Side-chain swaps in a minibinder against a Dyadobacter ADF-H domain protein

The target is an ADF-H domain-containing protein from Dyadobacter, possibly just one domain of it: MKTSSTSPTADSITRIGKFLNAEGQVHAVLSYNGSKNYLLMKWIGYSTDSEIIVALESMKKWSQSQGKARKLRFHVHDTKEVEGSWAGAMDYICNDFFPECHQAGLSCNISIISPDFFSKMASVTLFNQHGATVPTVLVNTLREAESFIAERQAKEA

Its site spans two helices and a strand. The starting design is a 66-residue minibinder with two helices and a closing loop: SIETYRAILDVLTAIARRLLREVRENGSEEARIQAEIVREEQEEVMEPLLREVMKEQKRRLGFGPD

Predicted starting complex, target first:
């Protein structure tokens, strides 16, 4: 049954985790948007390669359990507040994270582009991966990410 | 093309890395000035690169700005 909400309510958001760097600062926040069925990782400031992988391992585990049960198809990464490059995690992302999330149902990775030069370079590299198991879409805002998701979900209906 | 712009950025990044090594190892003011110029060139190439990426994305997926 197709039903619209009768009230203009905020999305149903579940905070899954916060990830601290070695200095005790939050460098990533993982949440699930239940109203639109996507995982969101918001990256903040500088993260080391190992810190990125720890956070992504948590995102992967949720994608493989709760995400699979909910037929999760989309990840969104908000990198607008990122400082520096995350290119050092690229091999993990392409060879472990994406393939395993794809087996759980992930069909598209969406990245909100950072103003940081090196982060932009990493985003372009990810977008341009030939033969990637999970294609990457680059957007400028969360609203654009949500529009893409809504369009893809409507085509499936 | 995306590959052409990316190749240019890779070259500029390698040059910047070499210049910053000269600054670190030798205190060269000339290398510091040149590194700043290269940094500006990197940003100037990034803009058209992202435009080409958005065009290609729209072609593949029908999504994105015109």
């Amino acid at each position: 049954m197709k039903t619209s909400s009768t009230s203009p309510t905020a999305d149903s958001i579940t905070r899954i985790g916060k990830f601290l760097n070695a200095e005790g600062q939050v460098h990533a926040v993982l949440s699930y948007n239940g109203s639109k069925n996507y995982l969101l990782m918001k990256w903040i400031g500088y993260s080391t390669d190992s810190e990125i992988i720890v956070a992504l391992e948590s995102m992967k585990k949720w994608s493989q359990s709760q995400g699979k049960a909910r037929k999760l198809r989309f990840h969104v990464h908000d990198t607008k507040e990122v400082e520096g490059s995350w290119a050092g995690a690229m091999d993990y992302i392409c060879n472990d994270f994406f393939p395993e999330c794809h087996q759980a149902g992930l069909s598209c990775n969406i990245s909100i582009i950072s103003p940081d030069f090196f982060s932009k370079m990493a985003s372009v590299t990810l977008f341009n991966q030939h033969g990637a198991t999970v294609p990457t879409v680059l957007v400028n805002t969360l609203r654009e990410a949500e529009s893409f998701i809504a369009e893809r979900q409507a085509k499936e209906a | 093309s995306i590959e052409t712009y990316r190749a240019i950025l890779d070259v500029l990044t390698a040059i910047a890395r070499r210049l910053l090594r000269e600054v670190r190892e030798n205190g060269s003011e000339e290398a510091r000035i040149q590194a700043e110029i290269v940094r500006e060139e990197q940003e100037e190439v990034m803009e058209p690169l992202l435009r080409e990426v958005m065009k290609e994305q729209k072609r593949r997926l029908g999504f994105g700005p015109d």

Every swap is in the binder, and residues numbered above 100 are the target's. Each mutant is made from, and compared with, the baseline, the best design so far. Structures and binding changes alike come from a model's assessment of each interface, not from measurement.

What do Q42V and Q57Y do together? On binder helix 2, Q42 rests on target F117, while Q57 touches F127, V137 and L138 and hydrogen-bonds to the L138 backbone.

Prediction: Computed binding goes down sharply, and the binder cannot be placed reliably. A rigid ring may fit poorly at 57, but either swap could be responsible.

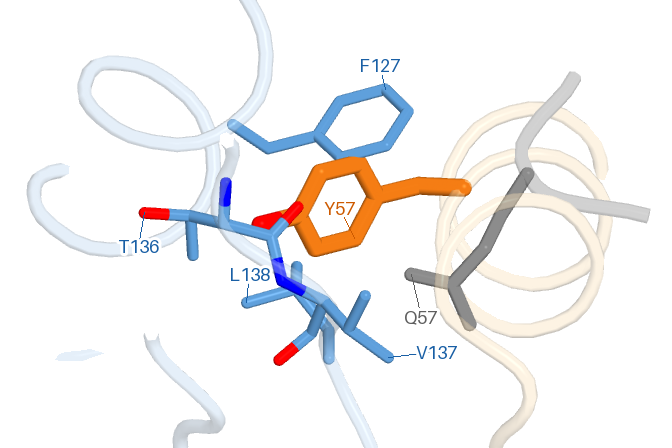
Q57Y overlaid on the earlier pose near target F127, V137 and L138, with the old side chain gray, the new one orange and target residues blue. Here and below, any dashes link polar atoms that lie close in one sampled model; some don't hold up in repeat predictions, and the text doesn't count them.

How about L9F with D10M, on helix 1? L9 lies against target F117, and D10 grazes M121.

Prediction: This mutant is predicted to bind worse. F9 touches F117 and M121, binder L49 also reaches M121, and M10 has no lasting contact. The added contacts do not explain the decline.

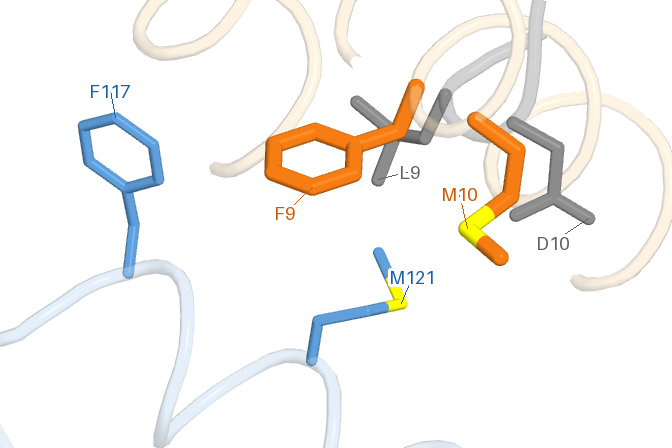
L9F and D10M beside target F117 and M121.

V53, on helix 2, sits against target V124 and F127. What follows from V53L?

Prediction: Computed binding falls steeply, with no dependable pose. Leucine is also hydrophobic, so its extra length or different branching probably fits badly here.

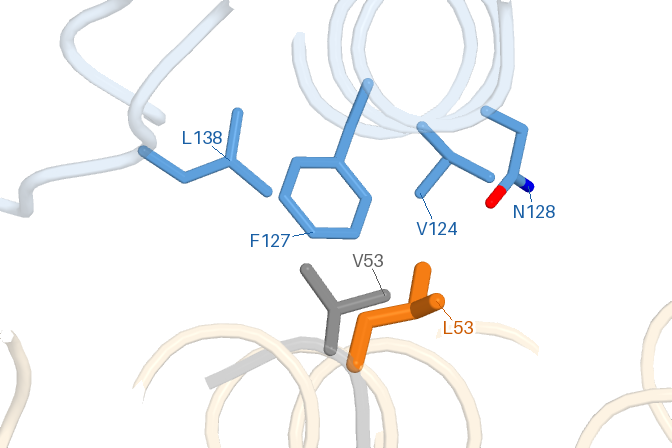
V53L near target V124, F127 and L138.

Its neighbor M54 touches target L138. How does M54F fare?

Prediction: It is predicted to bind better and becomes the baseline. F54 touches both L138 and I113, although binder Q57 stops packing against L138. The ring plausibly covers this hydrophobic patch more fully.

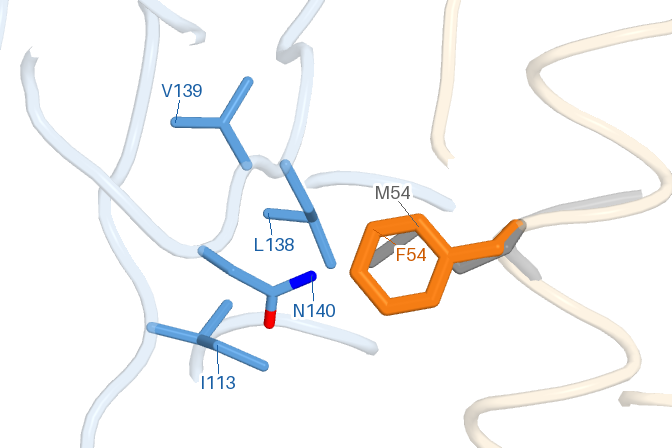
M54F beside target I113 and L138.

What happens with R6F and Q57W? R6, on helix 1, hydrogen-bonds to target T125 and the M121 backbone. Q57 touches F127 and V137 and bonds to the L138 backbone.

Prediction: The mutant is predicted to bind far worse, and its placement is uncertain. Tryptophan may be too bulky beside the strand, though its effect cannot be separated from that of R6F.

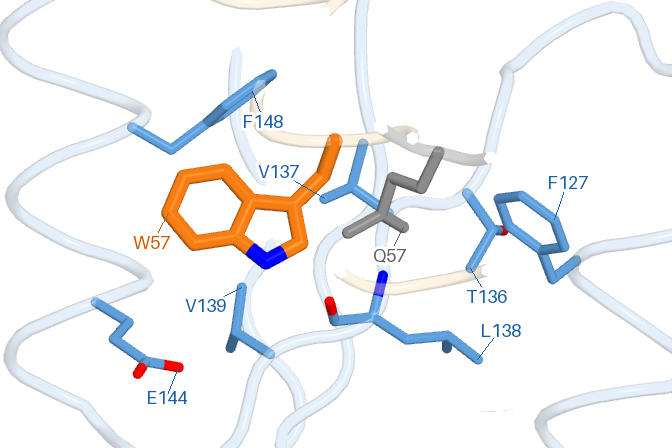
Q57W among target F127, V137, L138 and E144.

What if L9, which leans on target F117, is swapped alone, as L9K?

Prediction: Computed binding goes far down, and no trustworthy pose emerges. The likely cost is putting a charge where leucine covered an aromatic ring.

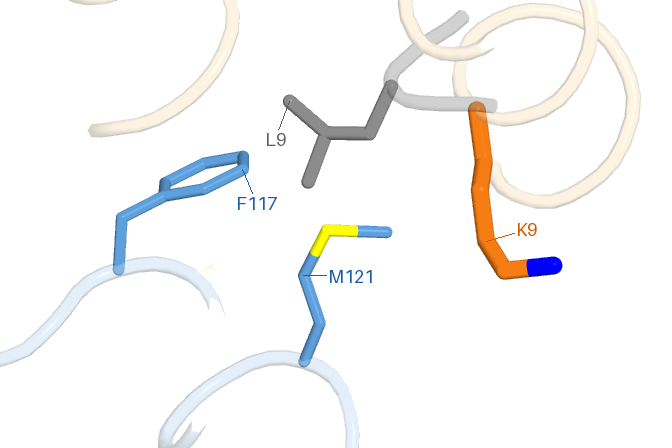
L9K overlaid on the earlier pose near target F117 and M121.

How do A16Y and L61F compare with the baseline? A16, on helix 1, has no consistent target contact. L61, late in helix 2, makes a backbone hydrogen bond to target R152.

Prediction: Computed binding goes up, and both swaps are kept. Y16 reaches F118, while F61 retains the bond and settles against P135, V137 and R152. Binder L50 loses K120 and F54 loses I113. Added aromatic packing probably outweighs those losses, but neither ring can be credited alone.

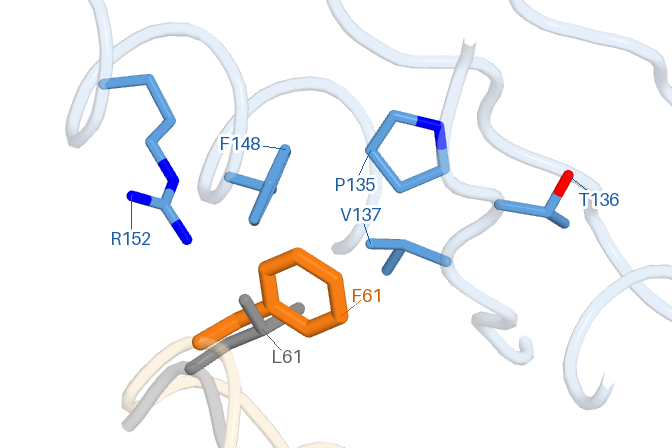
L61F beside target P135, V137 and R152.

Q42 touches target F117, and F61 meets P135, V137 and R152. What comes of Q42E with F61K?

Prediction: The pair is predicted to bind much worse. E42 still touches F117, but K61 keeps only V137. Binder E43 loses a salt bridge to K120 and F63 loses V139 and E144, although L50 and F54 regain their lost contacts. Removing the ring and bringing a positive charge near R152 may both hurt, as may E42.

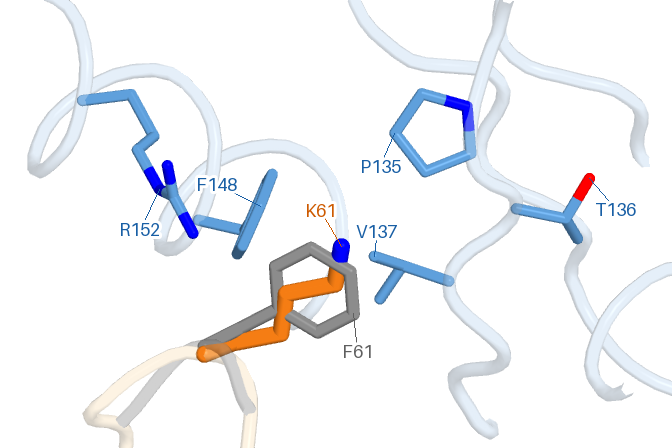
F61K near target P135, V137 and R152.

What about Q57N with R60Y, both on helix 2? Q57 touches target F127 and V137 and bonds to the L138 backbone, while R60 only brushes F127.

Prediction: Computed binding drops a long way. N57 keeps the hydrogen bond without the packing, and Y60 finds no stable partner. New contacts from binder L50, V53 and F54 do not compensate. Asparagine may be too short to bond and pack at once, though R60Y could contribute.

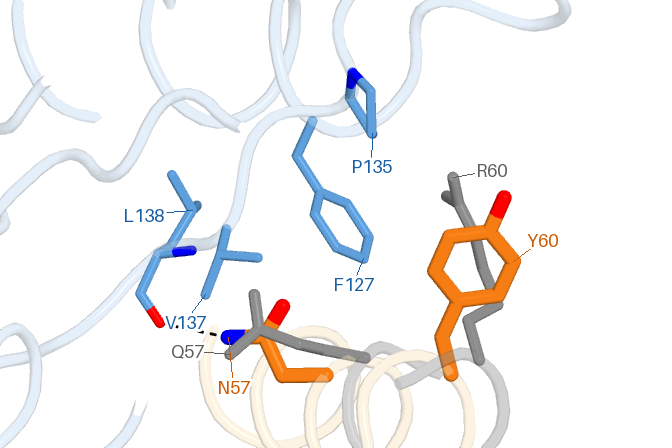
Q57N and R60Y near target F127, V137 and L138.

F54 rests on target L138, and F63, in the closing loop, on V139, E144, S147 and F148. How does F54L with F63D do?

Prediction: Computed binding goes down. L54 scarcely reaches L138, and D63 makes only a glancing contact with K155. Lost aromatic packing at either position, or both, is the likely cause.

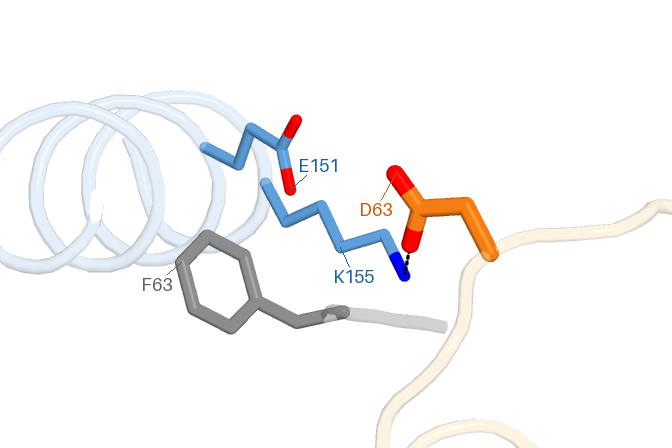
F63D near target E151 and K155, with the old binder overlaid on the new pose.

Does R6T change anything? In this baseline, R6 lies against target M121 and hydrogen-bonds to T125.

Prediction: Computed binding is about the same, and the baseline keeps R6. T6 just grazes V124, while binder L9 picks up M121. The bond to T125 appears dispensable.

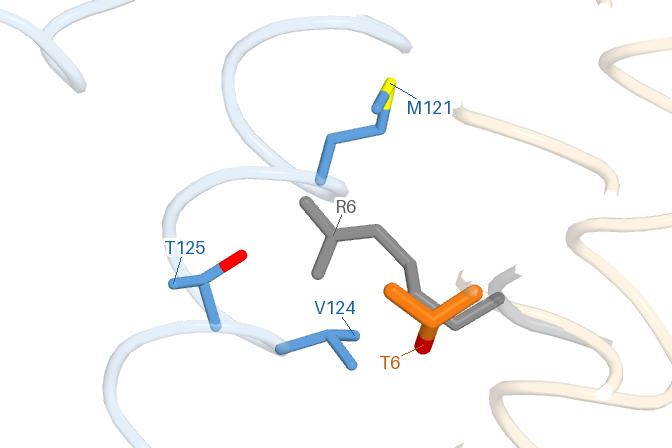
R6T near target M121, V124 and T125.

What do L49D and F61Y bring? L49, on helix 2, covers target V124. F61 touches P135, V137 and R152, with a backbone bond to the last.

Prediction: This mutant is predicted to bind far worse, and the pose shifts. D49 has no lasting contact, and Y61 keeps P135 and V137 but loses R152. Binder M46 leaves K120 and M121 and R6 leaves T125, while helix 1 gains contacts with F118 and M121. A charge facing hydrophobic V124 is a plausible cause, though tyrosine's hydroxyl may also matter.

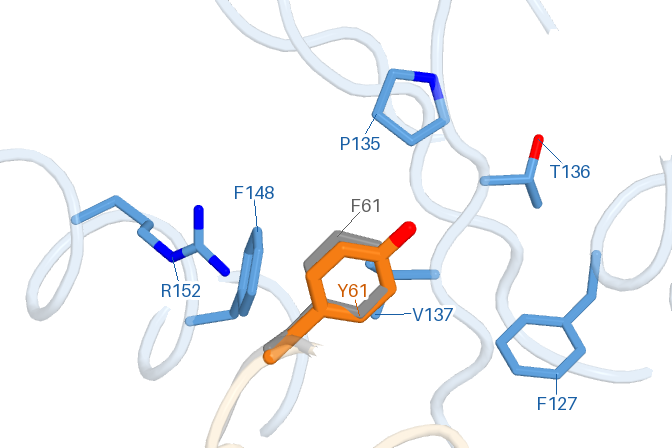
F61Y beside target P135, V137 and R152.

On helix 2, E43 forms a salt bridge with target K120, and E56 lies along F127. What is the effect of E43A with E56Y?

Prediction: Computed binding goes down heavily. A43 only skims F117, while Y56 still touches F127. Binder V53 loses V124, and F61 loses P135 and its bond to R152, although L50 gains K120. The missing salt bridge, the added bulk at 56, or both may unsettle the helix.

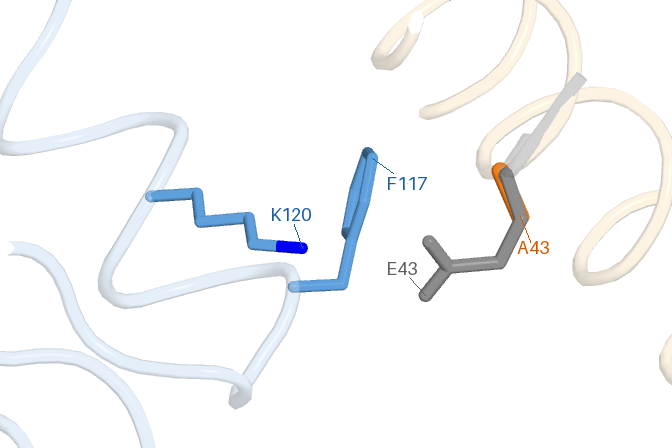
E43A near target F117 and K120.

What if the charge of E56, beside target F127, is reversed with E56K?

Prediction: The mutant is predicted to bind about as well, and E56 stays. K56 also touches F127, suggesting that this contact relies on the side chain's carbon stem more than its charge.

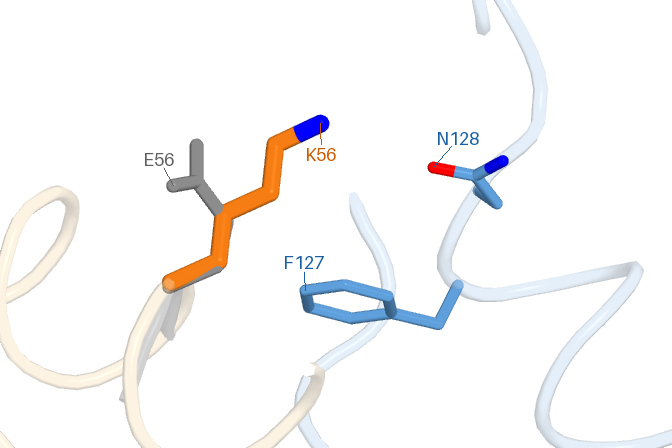
E56K beside target F127 and N128.

How do R17M and Q57R fare? R17, on helix 1, brushes target F118. Q57 touches F127 and V137 and bonds to the L138 backbone.

Prediction: The mutant is predicted to bind better, and both swaps join the baseline. R57 keeps glutamine's contacts and adds a salt bridge to E144, while M17 has no consistent contact. Binder R60 now bonds to the F127 backbone and F61 reaches F148, though F63 loses V139. Arginine's reach and charge are the likelier explanation, but neither swap is tested alone.

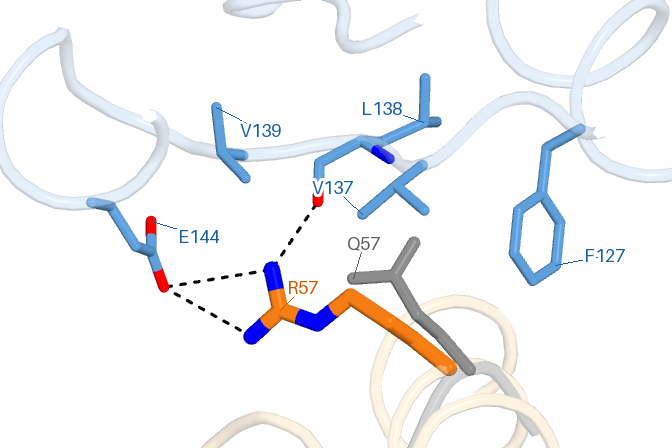
Q57R among target F127, V137, L138 and E144.

R39, on helix 2, lies across target F117 and F118. What does R39F do?

Prediction: Computed binding goes down greatly, leaving no reliable pose. Even beside aromatic partners, a rigid ring may be unable to replace arginine's flexible stem and charged tip.

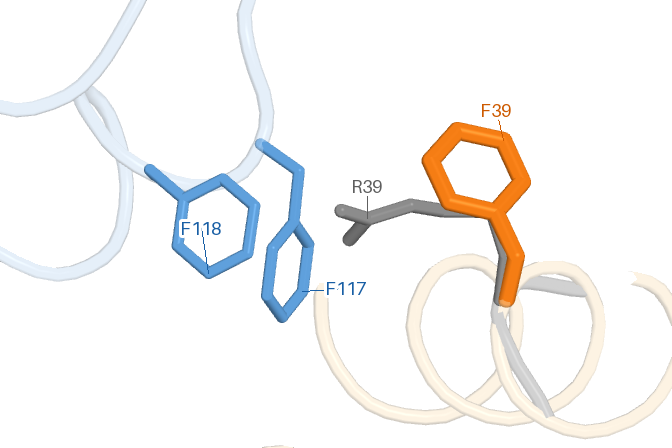
R39F overlaid on the earlier pose near target F117 and F118.

The best design carries A16Y, R17M, M54F, Q57R and L61F. Its interface is modelled with confidence, and it is predicted to bind far better than the start: SIETYRAILDVLTAIYMRLLREVRENGSEEARIQAEIVREEQEEVMEPLLREVFKERKRRFGFGPD

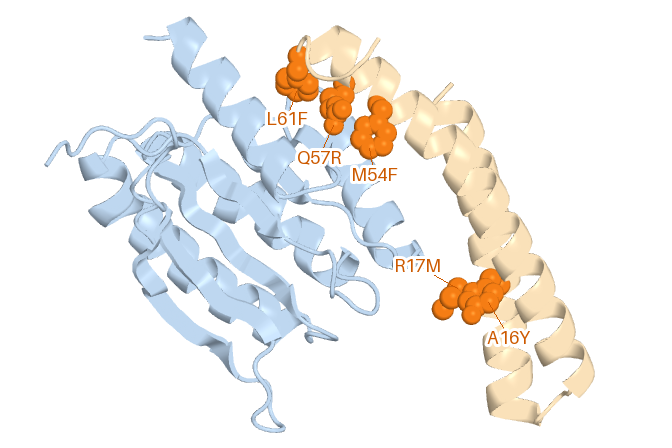
The final complex, with the target pale blue, the binder pale orange and side chains that differ from the start as orange spheres.

What does this target want from a binder? Around target F117 and F118, the predictions favor leucine at binder position 9, tyrosine at 16 and arginine at 39, with M46 packing nearby and E43 pairing with target K120. Against V124 and F127, they favor hydrophobic L49 and compact V53. Along the target's strand and the helix after it, they favor phenylalanines at 54, 61 and 63, plus a long, flexible hydrogen-bond donor at 57, where arginine also reaches target E144.

Threonine at 6 and lysine at 56 leave computed binding about level. The predictions most clearly disfavor lysine at 9, phenylalanine at 39 and leucine at 53. Paired swaps argue, less certainly, against rings or a shorter side chain at 57, charges at 49, 61 or 63, and giving up the salt bridge at 43.